A binder for this site on a DUF192 domain-containing protein from Actinomyces has to cover aromatic and aliphatic side chains while also satisfying the polar groups of the loops that carry them. The binder here is a nanobody, numbered sequentially along its chain rather than by an antibody scheme. All structures and outcomes are computed predictions, and real binding may differ.

Target sequence: MSAQKDGAGNGGSPSVKTPTWAPTGAPPEVLVVDGRVTDVPLWRARKRKERNTGLLGTDGLHGALWIESCNWIHTFGMRYDIDVVYINRRGLVVAVTTAARRRLGAPRFSAHSVIEMEAGHAALAGIREGSTCRATKHD

Starting nanobody: EVQLVESGGGLVQPGRSLTLSCAASGSTFKNPIDGWYRQAPGKQRELVAAISGSILQYADSVKGRFTISRDNAKNSIYLQMNSLRPEDTALYYCARVDVNSQTPGYWGQGTQVTVSS

A model of the two together, with the target as the first chain:
């Protein structure tokens, strides 16, 4: 990821709407909210490089990114605003925030992981404080 | 492998000033994001101020009273706290994050600031 500033997308480059470290194509999982299997594609960042990179270098996300072992994020280098869903070890949503670009966030020590989505998309998926979130394979 | 050590805390009367310092050691990031956080008993840790390149961020409650700065030669981060109030009482932590890493950085051990008459 070599982005230096916002708005690096000059000219005719294709828009990047999937995590830069993920294989091309749809991820194998979808998001489950309050027991309801959704059609929201779900990427999982487990490896250190995946967790560190997150959504840096993307122009948006067609889905959700679940970052494991994470309770704290920043948006320096992001090209768009995101919703940040903080989740404890049992999948309970303990907080939902919208993070503008170029901000350092606050940690949530009760959270074990975060889900990142384009701003506004957490609500569209039915996610709110008190919801449960899980991942399931998309067969 | 980054170590952060805060200093400069203490007991002060309302209206007084303190300067907190954070010495960073170990590896260096090209473009660190440095922040000061605070945590009062029973409260969540909150951002007080952050600095990354030319970008500054302050909590609303401290705007106009606190100033964050960084001395790259000394690898140190400072928080000048003026017009201190009892509600500024907290354990203050410095933190460093690599701009190229969206997730976890490094924390210091904290330095206590107590504002009391």
């Amino acid at each position: 990821m070599s982005a230096q500033k916002d708005g690096a997308g000059n000219g005719g480059s294709p828009s990047v709407k999937t995590p830069t470290w993920a294989p091309t194509g749809a991820p194998p999982e979808v998001l489950v909210v309050d027991g309801r299997v959704t059609d929201v594609p779900l990427w999982r960042a487990r490896k250190r490089k995946e967790r560190n990179t997150g959504l840096l270098g993307t122009d948006g996300l067609h889905g959700a990114l679940w970052i494991e072992s994470c309770n704290w994020i920043h948006t320096f280098g992001m090209r768009y605003d995101i919703d940040v869903v903080y989740i404890n070890r049992r999948g309970l949503v303990v907080a939902v925030t919208t993070a503008a670009r170029r901000r350092l966030g606050a940690p949530r020590f009760s959270a074990h992981s975060v889900i990142e989505m384009e701003a506004g998309h957490a609500a569209l998926a039915g996610i709110r404080e008190g919801s449960t979130c899980r991942a399931t394979k998309h067969d | 492998e980054v170590q952060l050590v805060e200093s400069g805390g203490g007991l002060v009367q309302p209206g007084r000033s303190l300067t907190l310092s954070c010495a960073a050691s170990g590896s260096t990031f090209k473009n660190p994001i440095d922040g000061w956080y605070r945590q009062a008993p029973g409260k969540q840790r909150e951002l007080v101020a952050a600095i990354s390149g030319s970008i500054l961020q302050y909590a609303d409650s401290v705007k106009g009273r606190f100033t964050i700065s960084r001395d790259n030669a000394k690898n140190s981060i400072y928080l000048q706290m003026n017009s201190l109030r009892p509600e500024d009482t907290a354990l203050y932590y410095c933190a460093r994050v690599d701009v190229n890493s969206q997730t976890p950085g490094y924390w210091g051990q904290g330095t206590q600031v107590t504002v009391s008459s």

Residues belong to the binder unless marked as the target's. At the start, the framework, CDR1 and CDR2 cover target W72, F76, L104 and P107, while CDR3 runs past target W72 and H74 toward target R51 and N52.

## Variant 1: S54D/V97I/P104T

In CDR2, S54 has no steady contact. In CDR3, V97 rests against target W72 and H74, and P104 grazes target W72. The variant ranks higher than the start, and all three replacements are kept. I97 now meets target W72 and L104, T104 takes over from T103 in hydrogen bonding to target N52, and D54 remains unengaged. Added nonpolar bulk or the new hydroxyl may help, but their effects cannot be separated.

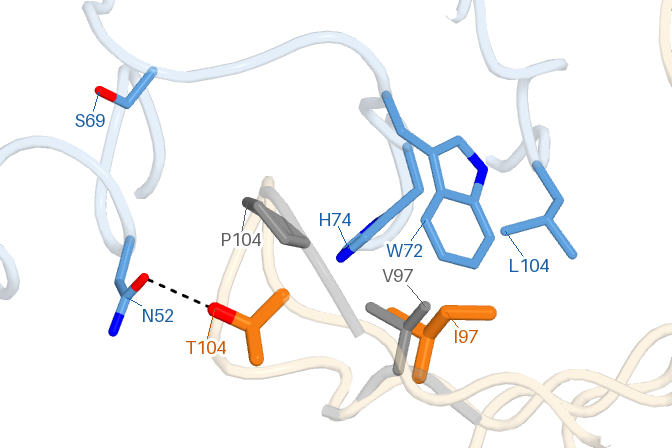
V97I/P104T near target N52, W72, H74 and L104, with old side chains gray, new ones orange and target residues blue. Dashes in these pictures mark polar contacts in a single prediction; some don't hold up in repeat predictions, and the text doesn't count them.

## Variant 2: G35K/Q57Y/I97D

All three positions border target L104: G35 in CDR1 brushes it, Q57 in CDR2 bonds to its backbone, and I97 lies against both it and target W72. This is a far poorer predicted binder than the best design so far and is dropped. It cannot be placed reliably on the target, so its contacts are unknown. Two charges beside a nonpolar patch are a plausible cause.

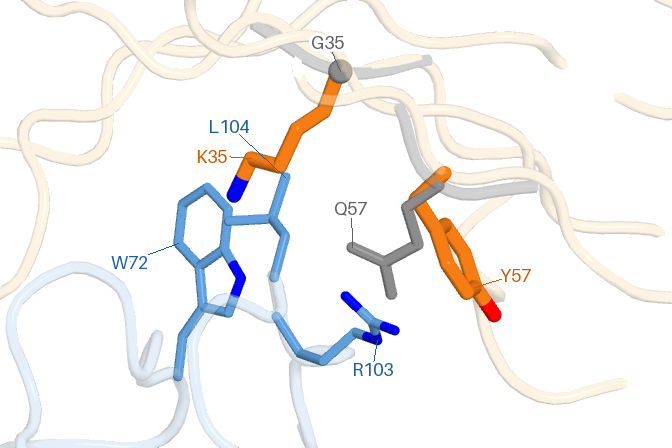
Q57Y/G35K overlaid on the earlier design's pose, near target W72, R103 and L104.

## Variant 3: T103F

T103 in CDR3 hydrogen bonds to the backbone of target R51 and contacts target R51, I67 and C70. Predicted binding is weaker, so threonine stays. F103 touches target R51, N52 and C70 but cannot make the bond, and neighboring Q102 loses a bond to the backbone of target H74. The ring may be too bulky for the loop to seat as before.

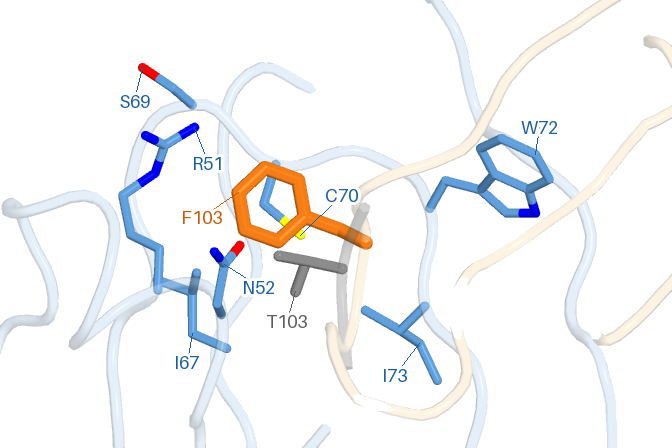
T103F beside target R51, N52, I67 and C70.

## Variant 4: G105R

G105 in CDR3 makes only glancing contact with target W72. The calculation disfavors the replacement, which is discarded. R105 lies against target W72 and bonds to target N71, but Q102 loses its hold on target L55 and L56. The long side chain probably gains its contacts at the expense of the rest of CDR3.

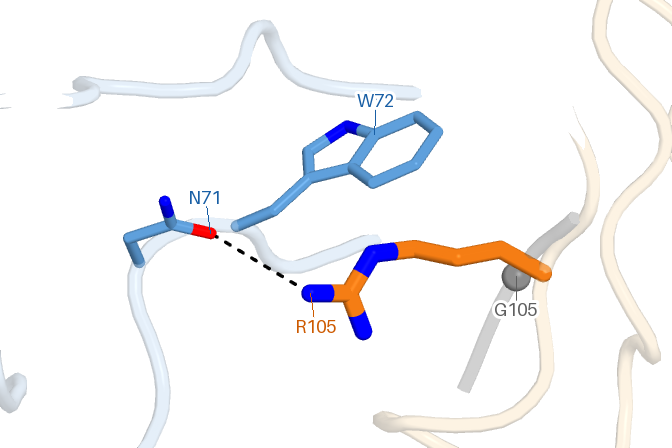
G105R beside target N71 and W72.

## Variant 5: I55L/D98E/N100R

I55 in CDR2 contacts target F76 and R102. In CDR3, D98 skims target H74, and N100 skims target N52 and L56. The variant ranks far lower and is set aside. L55 keeps only target R102, while E98 and R100 remain peripheral. These small contact changes do not explain so large a drop.

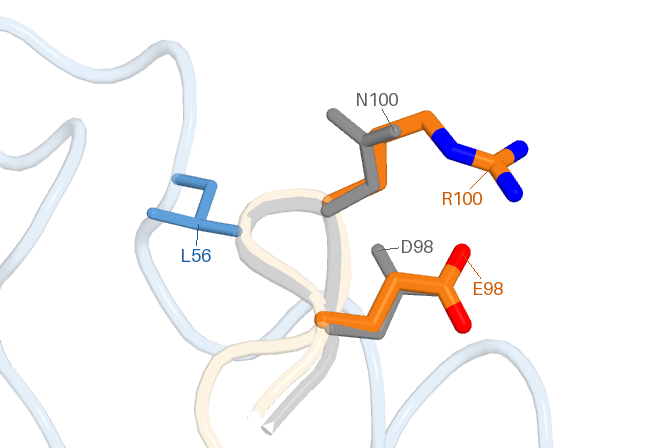
N100R/D98E shown with target L56.

## Variant 6: G105A

G105, which scarcely reaches target W72, receives a methyl group. The result is a better predicted binder and becomes the best design so far. A105 sits against target W72, although I33 and framework Y37 lose some packing. The methyl probably fills a small space beside the indole ring without the disruption seen with arginine, and it may also stiffen the loop.

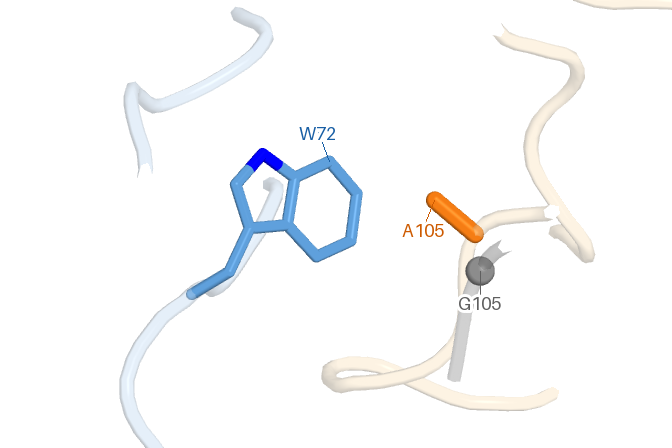
G105A beside target W72.

## Variant 7: I97Y/D98H

I97 nestles among target W72, H74 and L104, while D98 only brushes target H74. Predicted binding is much weaker, and neither replacement is kept. The new residues have the same partners, but framework Y37 loses its hydrogen bond to target W72 and R45 leaves target P107. A large ring at position 97 may push the framework away, though H98 could contribute.

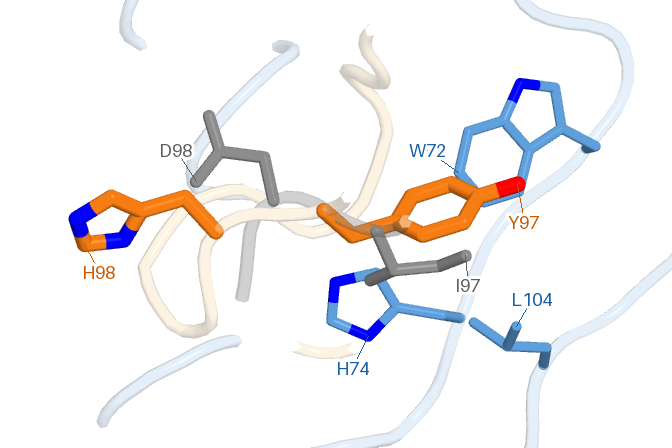
I97Y/D98H near target W72, H74 and L104.

## Variant 8: S52L/I97L/A105G

S52 in CDR2 contacts target F76, I97 contacts target W72, H74 and L104, and A105 rests on target W72. The combination ranks lower and is dropped. Both leucines retain their predecessors' partners, whereas G105 largely loses contact with target W72. Removal of the helpful methyl is a likely cause, but the leucines' share is unknown.

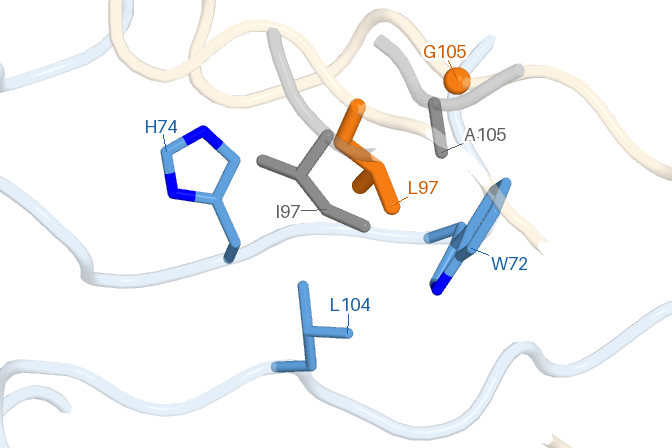
I97L/A105G near target W72, H74 and L104.

## Variant 9: Q102N

Q102 in CDR3 pairs its backbone with those of target N52 and H74. Its side chain lies against target L56 and hydrogen bonds to target E116 and the backbone of target L55. The calculation strongly disfavors the replacement, so glutamine stays. N102 keeps the backbone pairing, but its amide bonds to the backbone of target H74 instead of target L55 and E116. One methylene shorter, it apparently cannot reach those partners.

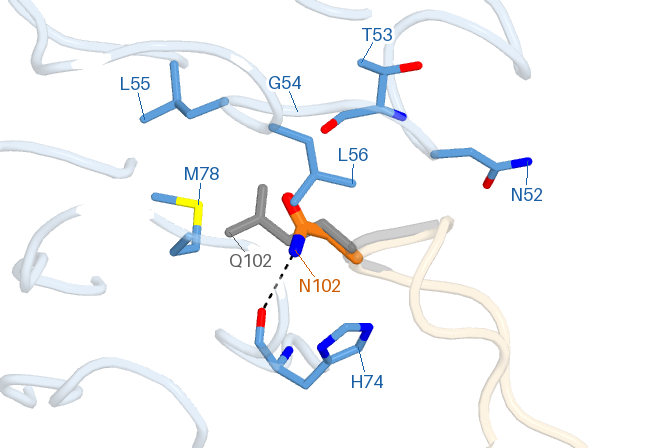
Q102N among target N52, L55, L56 and H74.

## Variant 10: I97W

I97, in contact with target W72, H74 and L104, is replaced on its own. The variant is a far poorer predicted binder and is discarded. W97 touches the same residues, and I33 and I55 even gain contacts, so lost partners are not the explanation. As may happen with tyrosine, the ring probably crowds a space suited to a smaller side chain.

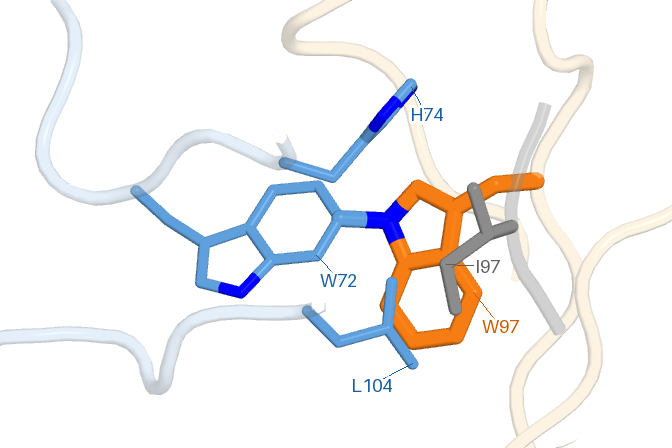
I97W among target W72, H74 and L104.

## Variant 11: I33L/I55A/D98P

I33 in CDR1 contacts target F76 and L104, I55 contacts target R102, and D98 grazes target H74. Predicted binding is weaker, and the best design so far is unchanged. L33 adds target H74, A55 hardly reaches target R102, and P98 stays marginal. Reduced packing at position 55 or proline's constraint on CDR3 could be responsible.

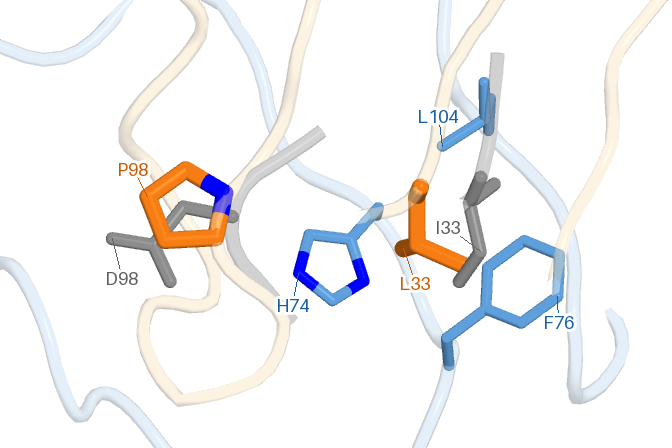
I33L/D98P near target H74, F76 and L104.

## Variant 12: I55L/S101T

I55 rests against target R102. S101 in CDR3 touches and hydrogen bonds to target N52, and its backbone bonds to target H74. The calculation favors this pair, and both are carried forward. L55 moves onto target F76, and Q57 gains a bond to the backbone of target R102. T101 loses the bond to target N52 but keeps the other contacts. Better nonpolar packing at either position may explain the gain, although I55L also appears in the much lower-ranked variant 5.

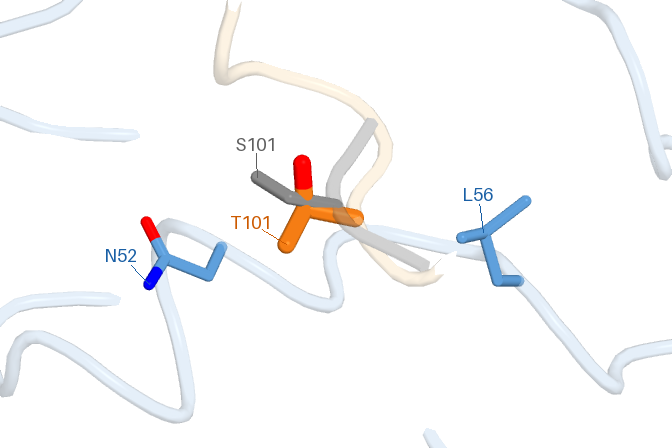
S101T beside target N52 and L56.

## Variant 13: T103I

T103 bonds to the backbone of target R51 and touches target C70. The variant ranks about the same, and threonine is retained. I103 gives up the bond but contacts target R51, N52, I67 and C70. Broader packing by a similarly branched side chain seems to offset the missing hydroxyl, which the bulkier phenylalanine does not manage.

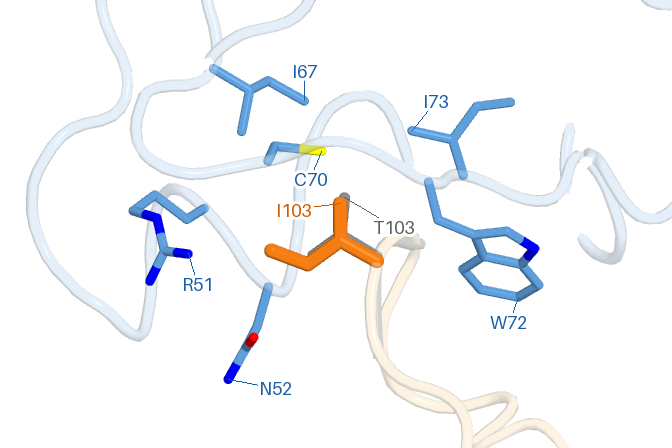
T103I beside target R51, N52, I67 and C70.

## Variant 14: I33Y/V99N

I33 spans target F76 and L104, while V99 in CDR3 lightly touches target L56 and H74. Predicted binding is much weaker, and the pair is dropped. Y33 exchanges target L104 for target H74, N99 has no steady contact, and Q57 shifts its bond from the backbone of target R102 to that of target L104. The ring may fit this patch poorly, but an effect of N99 on loop shape cannot be excluded.

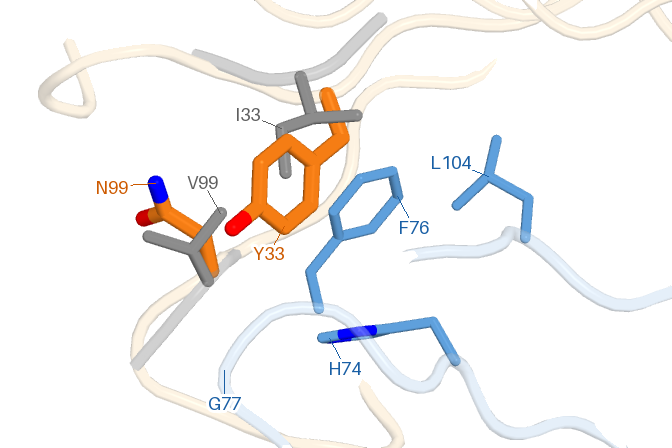
I33Y/V99N near target H74, F76 and L104.

## Variant 15: D98S/T103N

D98 sits at the edge of target H74, and T103 engages target R51 and C70. This is a poorer predicted binder and is not kept. S98 remains marginal. N103 preserves the bond to the backbone of target R51 and contacts target C70, W72 and I73, but T104 loses its bond to target N52. Asparagine may seat the loop differently, although the lost charge at position 98 could also matter.

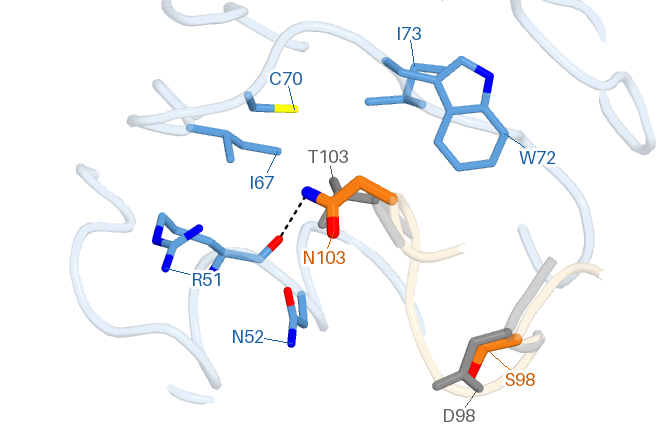
T103N/D98S near target R51, N52, C70, W72 and I73.

## Variant 16: A105G

A105 rests its methyl on target W72, and here only that group is removed. The variant ranks far lower, so alanine stays. G105 scarcely reaches the indole, and extra packing by Y37 and Q57 does not compensate. This mirrors variant 6 and supports a role for the methyl in packing or in restraining the backbone.

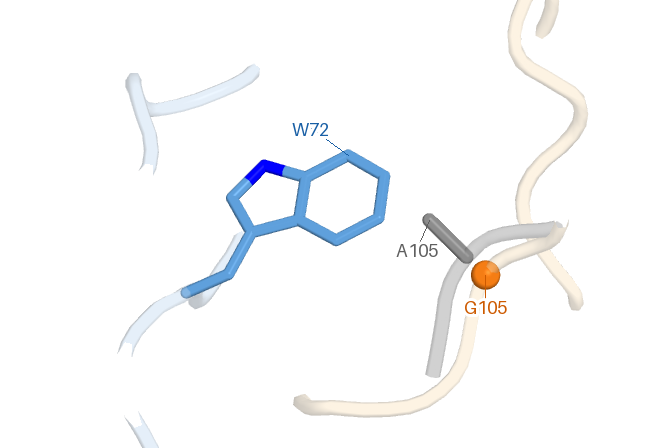
A105G beside target W72.

## Variant 17: I33V

I33, which lies against target F76 and L104, is shortened by one carbon. Predicted binding is essentially unchanged, and isoleucine is retained. V33 reaches both target residues, suggesting that the extra carbon contributes little.

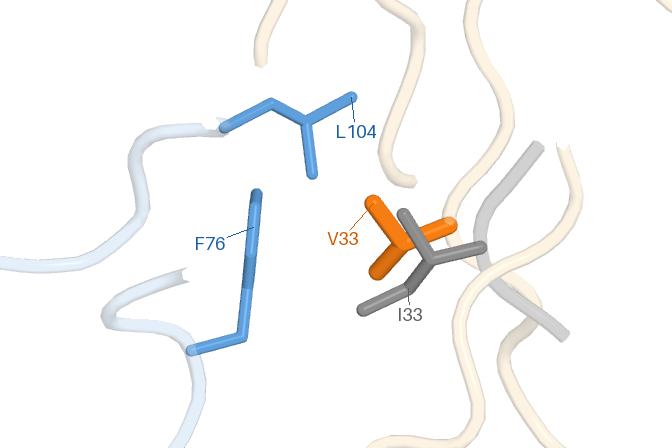
I33V beside target F76 and L104.

## Variant 18: A105S

A105, in contact with target W72, gains a hydroxyl. The calculation disfavors the replacement, and alanine remains. S105 still meets target W72, while Q57 loses its bond to the backbone of target R102. The hydroxyl finds no hydrogen-bond partner on the target, so the cost of shedding its water probably goes unrepaid.

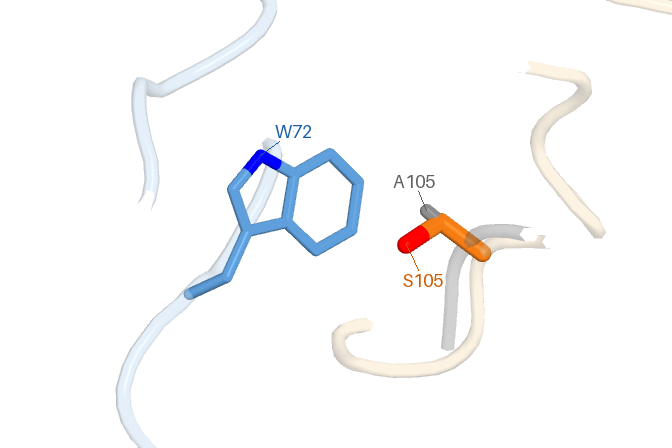
A105S beside target W72.

## The resulting design

The best design overall is variant 12, which carries S54D/I55L/V97I/S101T/P104T/G105A. It is a far better predicted binder than the start, and its interface is modelled with confidence.

Final nanobody: EVQLVESGGGLVQPGRSLTLSCAASGSTFKNPIDGWYRQAPGKQRELVAAISGDLLQYADSVKGRFTISRDNAKNSIYLQMNSLRPEDTALYYCARIDVNTQTTAYWGQGTQVTVSS

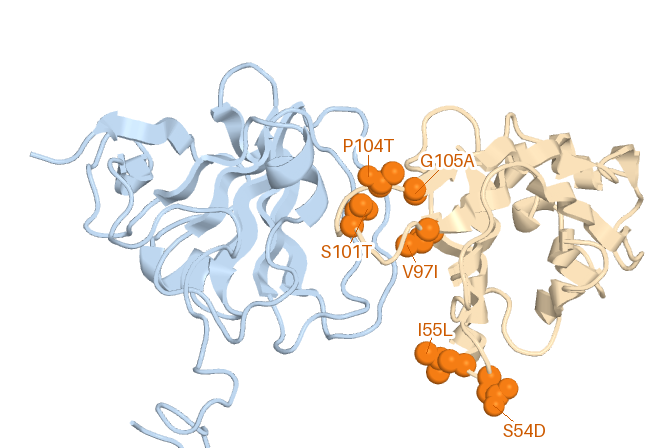
The final complex, with the target pale blue, the binder pale orange and side chains that differ from the start as orange spheres.

The predictions favor compact aliphatic side chains over the patch formed by target W72, H74, F76 and L104. The clearest case is alanine at binder position 105, which outranks glycine, serine and arginine. Isoleucine suits position 97, and either isoleucine or valine suits 33. Framework Y37, R45, L47 and W107 extend the interface, though they are never varied.

On the polar side, the predictions favor glutamine at 102, long enough to reach target E116 and the backbone of target L55. Position 103 accepts a beta-branched residue, either threonine or isoleucine. Threonines at 101 and 104 engage target N52, but like leucine at 55 they are supported only in combination.

The calculation argues against large rings at 97 and 103, a shorter amide at 102, and removing or enlarging the methyl at 105. With less certainty, it also disfavors a ring at 33 and charges beside target L104. Side chains that fit the available space and preserve their neighbors' hydrogen bonds are expected to serve better than those that simply touch more of the target.